# Shaping a minibinder against an FMN reductase

Our target was the NADPH-dependent FMN reductase from Zunongwangia. The site lay where two stretches of its chain came together: the end of an early helix, and an acidic loop with its flanking helices near the C-terminus.

Here is the target sequence we used: MKRILGFAGSNSSKSINSQLVRNILDRFSTDFETTQIDIRDFELPFYGEDLEKEQGIPQRAKDFANEIEKRDALIIAINEHNGSLSAVFKNLIDWVSRHHRGFLTGKKIILVAASPGGSGAASAMAYAKTAFGIFGGEVVATISFPNFYDNFENGEIINTQLEEEVQSKINTFAQQI

And here is the starting design, a 72-residue minibinder: GPKVEVKEEGDNIIIITESASADEKEVRKAMRAGAKVAPELRKQNVQQLKRYVEKNEKGNFVRTVIYRILPQ

The predicted pose of the binder on its target:
Amino acid sequence: MKRILGFAGSNSSKSINSQLVRNILDRFSTDFETTQIDIRDFELPFYGEDLEKEQGIPQRAKDFANEIEKRDALIIAINEHNGSLSAVFKNLIDWVSRHHRGFLTGKKIILVAASPGGSGAASAMAYAKTAFGIFGGEVVATISFPNFYDNFENGEIINTQLEEEVQSKINTFAQQI
Amino acid sequence: GPKVEVKEEGDNIIIITESASADEKEVRKAMRAGAKVAPELRKQNVQQLKRYVEKNEKGNFVRTVIYRILPQ
């Protein structure tokens, strides 16, 4: 049984990206085991070389790496902050990569970005594709989900084109893993 | 208009939404109609389990969403 892990790179309890990840994970058949985690459970101090030298790698960073290691594939939703990832997610990656630089090795990834506006998080997507490749992962598809509040209601996609795009990419992804 | 059915089977609540036709406008109406049921379900302690979409023999959009009723 293949295991799929999903999460949003956001520390907001009302994350639109977390809602979209839930919708996506629920599309996989019962032949897959799906799990969603919240990166707020992996809170870490800001990364610094002095802190690492004095205290080592925090257990929560190792725990996060283990959550990924236990799974075969990933659904990662990203927030775009100043053309890149959110600060909290970037910090989590900074610590985890010190523990295990190849922490995404062997993982196929769908990258997702929901936004309240018409913008598709293109810069953050480009950054994440490069960064996750450096950490051993393979981004096999991206999903941009603009105008979230117009296209998503109460856990459901309410736009025909977006529904079809999401389902098609999930079907292809399921065949690859 | 669209048909929305809500069933209880054991600890599960199942929502089945069917469009009136294959026409895109009718499919979008069904998508919204099914989505409006979720607020009443959120008054219960529920976990969303699965969703799937298919076309029936008439070509109509059909969406099924399954919730588990969680203990307090």
């Amino acid at each position: 049984m293949k295991r799929i892990l999903g999460f949003a790179g956001s520390n907001s309890s009302k994350s639109i990206n977390s809602q979209l990840v839930r919708n996506i994970l629920d599309r996989f058949s019962t032949d897959f085991e799906t799990t969603q985690i919240d990166i707020r459970d992996f809170e870490l101090p800001f990364y610094g070389e002095d802190l690492e030298k004095e205290q080592g790698i925090p257990q929560r960073a190792k725990d996060f790496a283990n959550e990924i290691e236990k799974r075969d594939a990933l659904i990662i939703a990203i927030n775009e902050h100043n053309g890149s990832l959110s600060a909290v997610f970037k910090n989590l990656i900074d610590w985890v990569s010190r523990h295990h630089r190849g922490f995404l090795t062997g993982k196929k990834i769908i990258l997702v970005a929901a936004s309240p506006g018409g913008s598709g998080a293109a810069s953050a997507m480009a950054y994440a594709k490069t960064a996750f490749g450096i950490f051993g992962g393979e981004v096999v598809a991206t999903i941009s989900f603009p105008n979230f509040y117009d296209n998503f209601e109460n856990g459901e996609i309410i736009n025909t084109q977006l529904e079809e795009e999401v389902q098609s990419k999930i079907n292809t992804f399921a065949q690859q893993i | 208009g669209p048909k929305v059915e809500v069933k209880e089977e054991g600890d599960n609540i199942i929502i089945i939404t069917e469009s009136a036709s294959a026409d895109e406008k009718e499919v979008r109406k069904a998508m919204r109609a099914g989505a409006k049921v979720a607020p009443e379900l959120r008054k219960q302690n529920v976990q969303q389990l699965k969703r799937y979409v298919e076309k029936n023999e008439k070509g109509n959009f059909v969406r099924t969403v399954i919730y588990r009723i969680l203990p307090q």

Every structure and every effect on binding that follows was predicted by computer, and none was measured at the bench.

At the start, the binder's helix 1 lay along the acidic loop. Its R28 hydrogen-bonded to the backbone of target I158, its M31 rested against target I158, N159, T160 and E163, and its R32 formed a salt bridge with target E153. From strand 3, binder Q48, K50 and R51 reached the region around target D26, while R63 on strand 4 paired with target E156.

## Strand 3 and its neighbours

The first candidate combined A35→I and A38→S on the helix with K50→L and R51→Q on strand 3, and it was predicted to bind much worse than the start. No reliable pose emerged. Binder R51 had formed salt bridges with target D26 and E156, and K50 had hydrogen-bonded to the backbone of target F28. Removing two positive charges near an acidic surface may have hurt, as may crowding the loop with isoleucine, but the effects could not be separated.

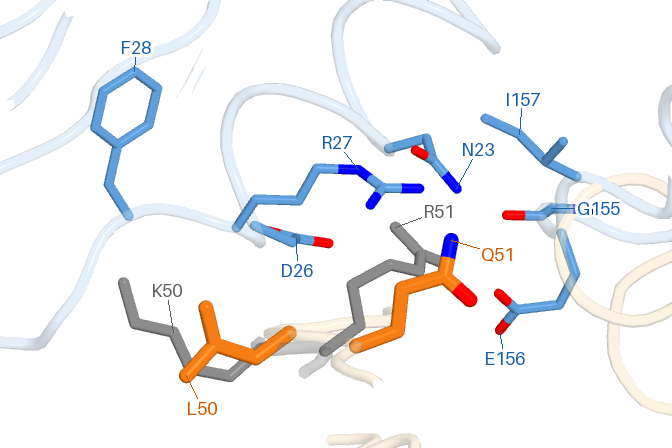
R51→Q and K50→L are laid onto the earlier pose near target D26, R27, F28 and E156, with old side chains gray, new ones orange and target residues blue. Each close-up shows one of several predicted models, with close polar atoms joined by dashes; the text follows the consensus of the predictions, so the two can differ.

With Q48→R alone, predicted affinity fell steeply. The binder's glutamine had hydrogen-bonded to target D26, and you might expect arginine to suit an aspartate. Yet this candidate could not be placed on the target with confidence, so no new contacts were available to explain the loss.

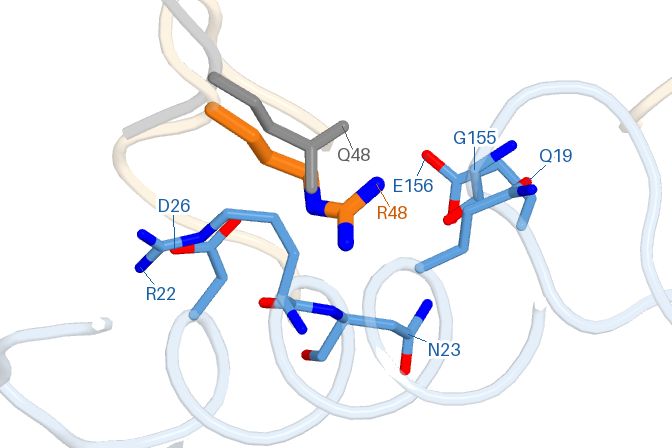
Q48→R is laid onto the earlier pose, near target R22, N23 and D26.

One position along, L49→P was predicted to boost binding, and it became the current lead. Leucine had only grazed target D26, whereas proline sat against it. Binder Q48 also traded its hydrogen bond to D26 for contact with target R22. Because proline restricts the backbone, the gain may have come from a local change in strand shape rather than the added contact.

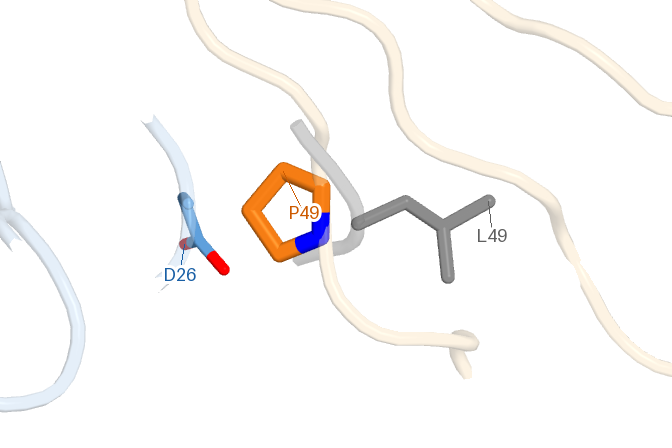
L49→P is shown beside target D26.

## Around target N154 and E156

On the helix, P39→A was predicted to bind worse than the current lead. Alanine touched target N154 as proline had, but a turn away, binder A35 lost its contact with target E153 and its backbone hydrogen bond to N154. The substitution perhaps altered how the helix sat on the loop.

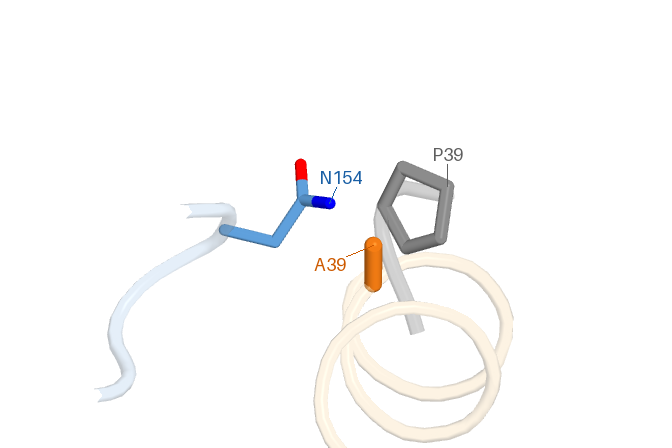
P39→A is shown beside target N154.

The next candidate joined P39→A with E8→R, Q47→K and R63→F, and predicted affinity rose, so all four were carried forward. Binder R8, on strand 1, made no lasting contact, K47 brushed target T30, and A39 stayed against target N154. Position 63 gave up its salt bridge to target E156 and its hydrogen bond to the backbone of target I157, and now only skimmed target T160.

Elsewhere in the binder, R42 took up a salt bridge with E156, R28 gained a hydrogen bond to target N151, and R32 settled against target E153. A35 lost the same two contacts as before, and M31 parted from target E163. The new helix contacts may have outweighed these losses, but no single substitution could take the credit.

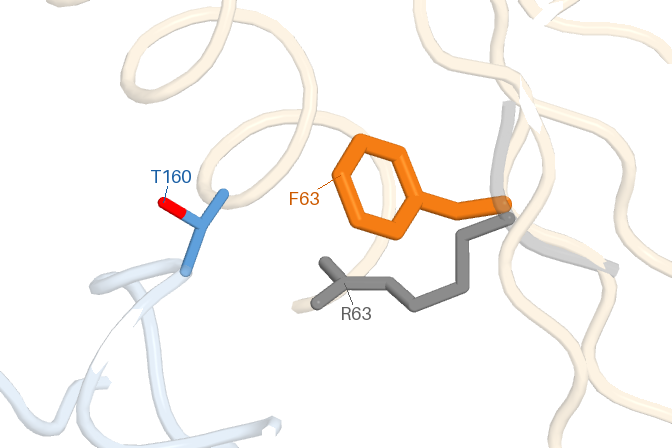
R63→F is shown near target T160, with the old binder laid onto the new pose.

Against this new lead, A35→N was predicted to diminish binding greatly. The alanine's methyl group had rested on target E156, and with asparagine no dependable pose was found. A likely reading was that a larger, polar side chain fitted poorly so close to the loop.

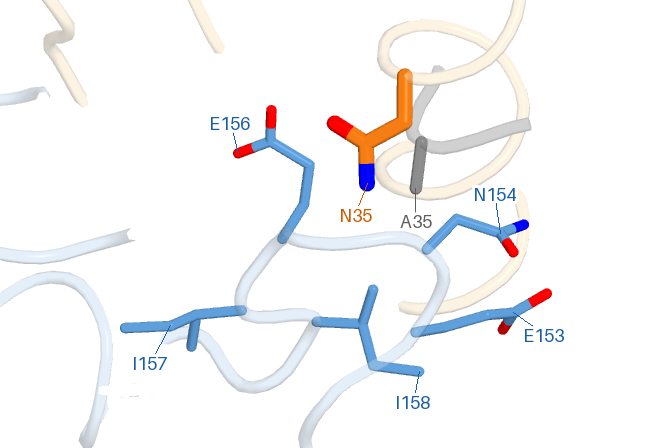
A35→N is shown among target E153, N154, E156 and I158.

Predicted affinity also fell sharply when R28→K, A35→R, R42→K and Q48→K came together. In the current lead, binder R28 hydrogen-bonded to target N151 and the backbones of D150 and I158. Binder R42 held target E156 and the backbone of N154, and Q48 now hydrogen-bonded to target T34. Lysine keeps arginine's charge but cannot span as many acceptors, and position 35 had become much bulkier. Without a trustworthy pose, either remained a possible cause.

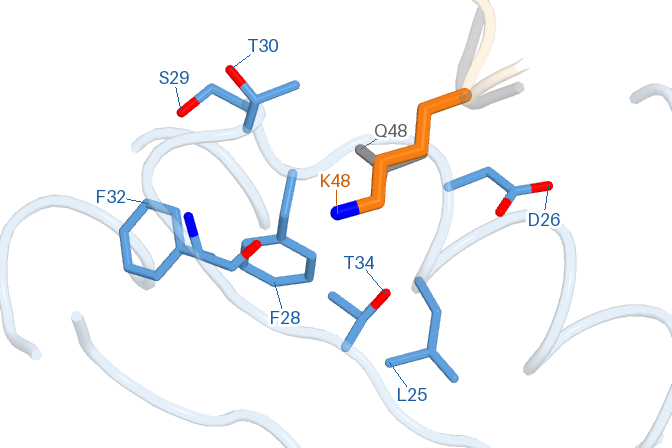
Q48→K is laid onto the earlier pose, near target D26, F28, T30 and T34.

A candidate carrying A38→E, A39→G, K47→Y and R51→K was predicted to bind far worse. Its placement was uncertain, so we could reason only from the old contacts. Binder A38 had lain close to target E156, which could repel a glutamate, and glycine removed the methyl group that met target N154. K47 had made only light contact with target T30, while R51 had paired with E156. Any of these changes could have contributed.

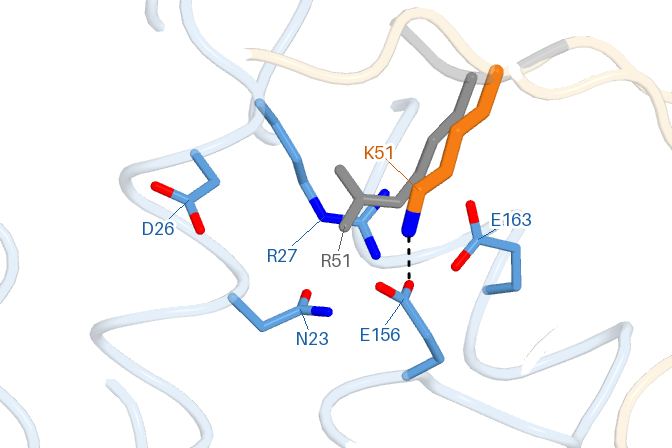
R51→K is shown with target D26, R27, E156 and E163.

The single substitution R42→S brought a large fall in predicted affinity. Arginine had supplied both a salt bridge to target E156 and a hydrogen bond to the backbone of target N154. Serine, short and uncharged, made neither, and a new contact between binder V53 and target E163 apparently did not compensate.

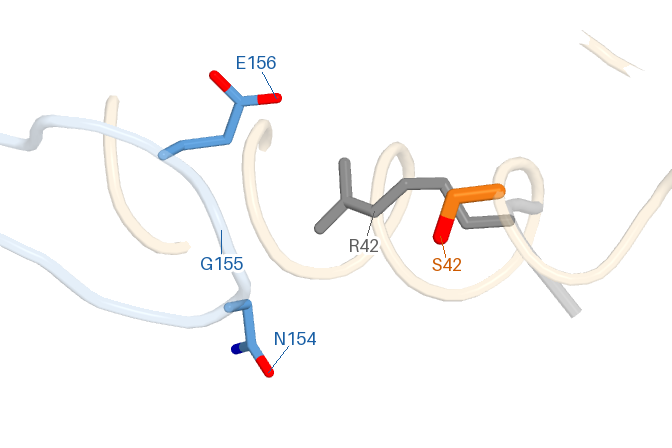
R42→S is shown with target N154, G155 and E156.

## The binder's strands and the region around target D26

Together, A35→V, Q48→I, I66→V and Y67→F were predicted to diminish binding severely. No convincing complex was modelled. On strand 4, binder I66 had made no steady contact and Y67 had scarcely reached target E156. Suspicion therefore fell more naturally on the branched valine facing E156, or on isoleucine's inability to keep the side-chain hydrogen bond to target T34, although neither was tested alone.

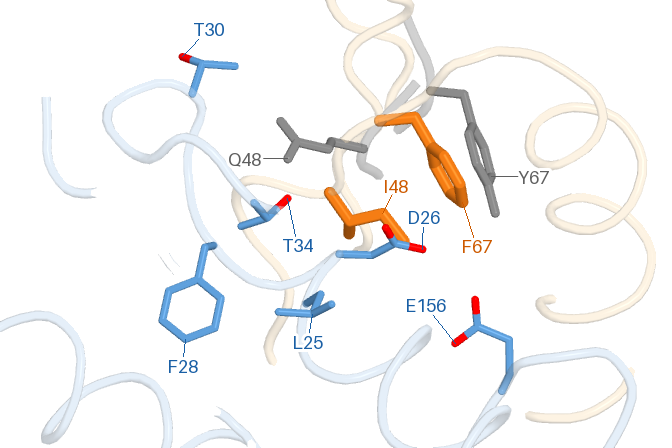
Q48→I and Y67→F are shown with target D26, F28, T34 and E156.

With P49→A, the binder was predicted to bind much better, and this candidate became the current lead. Proline had leaned on target D26, while alanine made no stable contact at all. The gains appeared elsewhere: binder K47 hydrogen-bonded to the backbones of target D26 and F28, and binder M31 regained target E163. Alanine has neither leucine's bulk nor proline's rigid ring, which may have let the strand settle and its neighbours reach their partners.

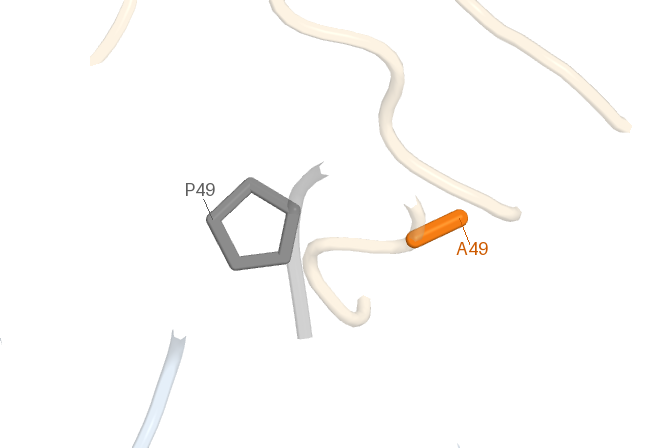
P49→A is shown with the old binder laid onto the new pose and no target residue close enough to draw.

## The helix face along the acidic loop

Back on the helix, predicted affinity fell with R32→Y. Arginine had lain against target E153 and I158 and formed a salt bridge with E153. Tyrosine still touched E153 but lost the charge pairing and the I158 contact, and binder R28 lost its hydrogen bond to the I158 backbone. An aromatic ring seemed an incomplete substitute for a long, positive side chain.

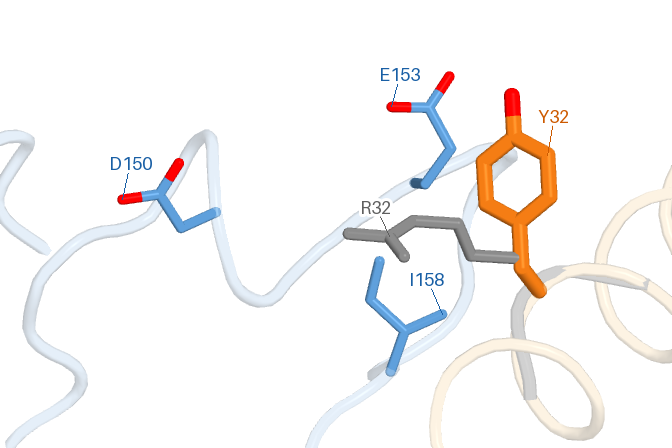
R32→Y is shown with target D150, E153 and I158.

Next door, M31→W was predicted to bind far worse than the current lead. Tryptophan kept methionine's contacts with target I158, T160 and E163, and even added a hydrogen bond to T160. However, it lost target N159, and binder R28 again let go of the I158 backbone. The rigid ring probably fitted less well than flexible methionine, though these modest changes only partly explained so large a drop.

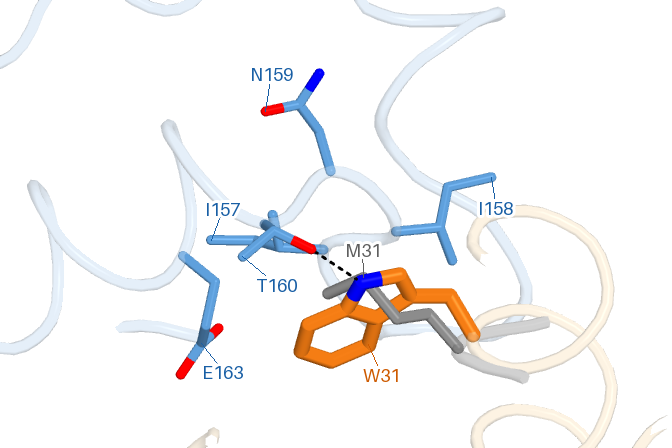
M31→W is shown with target I158, N159, T160 and E163.

For the combination of K25→E, A35→L, A38→L and Y67→F, predicted affinity fell a long way. Both leucines pressed on target E156, and L35 also reached target E153, while binder E25 and F67 made no steady contact. Binder K47 and F61 picked up contacts with target T30 and T160, respectively. Meanwhile, binder A39 and R42 lost their hold on target N154, and K47 lost its hydrogen bond to the backbone of target D26. The added bulk may have propped the helix away from part of the loop.

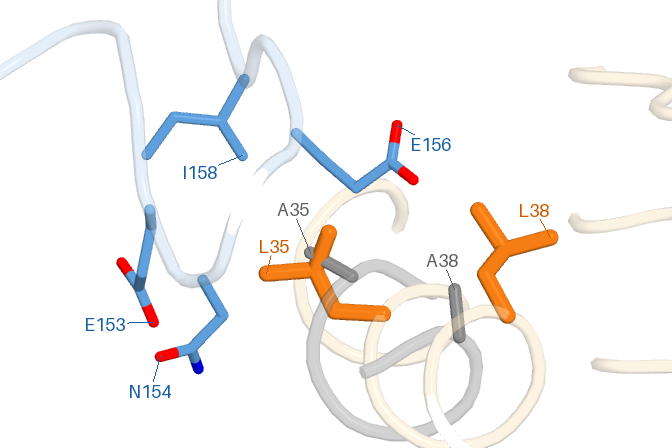
A35→L and A38→L are shown with target E153, N154, E156 and I158.

R42→T was predicted to diminish binding markedly. Like serine, threonine kept neither of arginine's links to target N154 and E156. Binder A39 also slipped off N154, and K47 lost its bond to the backbone of target D26 while gaining contact with target T30. The two short replacements together suggested that this position needed reach, positive charge or both.

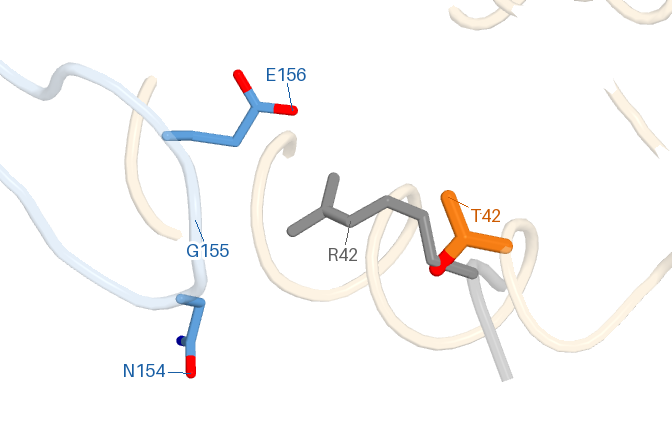
R42→T is shown with target N154, G155 and E156.

## The interface as a whole

The best design overall was the candidate that introduced P49→A. It differed from the start by E8→R, P39→A, Q47→K, L49→A and R63→F, and it was predicted to bind much better, with a confidently modelled interface.

Its sequence was: GPKVEVKREGDNIIIITESASADEKEVRKAMRAGAKVAAELRKQNVKQAKRYVEKNEKGNFVFTVIYRILPQ

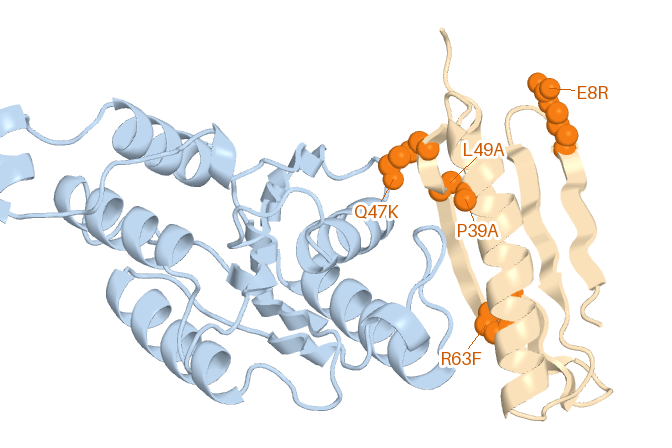
The whole final complex is shown with the target pale blue, the binder pale orange and the side chains that differ from the start as orange spheres.

So what did this target want from a binder? Along the acidic loop, the predictions favored long, positive side chains on the helix: R28 for target D150, N151 and I158, R32 for target E153, and R42 for target N154 and E156. Among them, they favored a flexible methionine at binder position 31 and a small alanine at 35. Every larger residue tried at 35 came with much weaker predicted binding, though only asparagine was tested alone. Alanine at 39 met target N154, but was favored only in combination with other substitutions.

On strand 3, the favored arrangement had K47 reaching the backbones of target D26 and F28, alanine at 49, and R51 pairing with target E156 and E163 despite the like charge of nearby target R27. The predictions argued against short side chains at binder position 42, tryptophan at 31, tyrosine at 32 and arginine at 48, and against extra bulk where the helix lay close to the loop.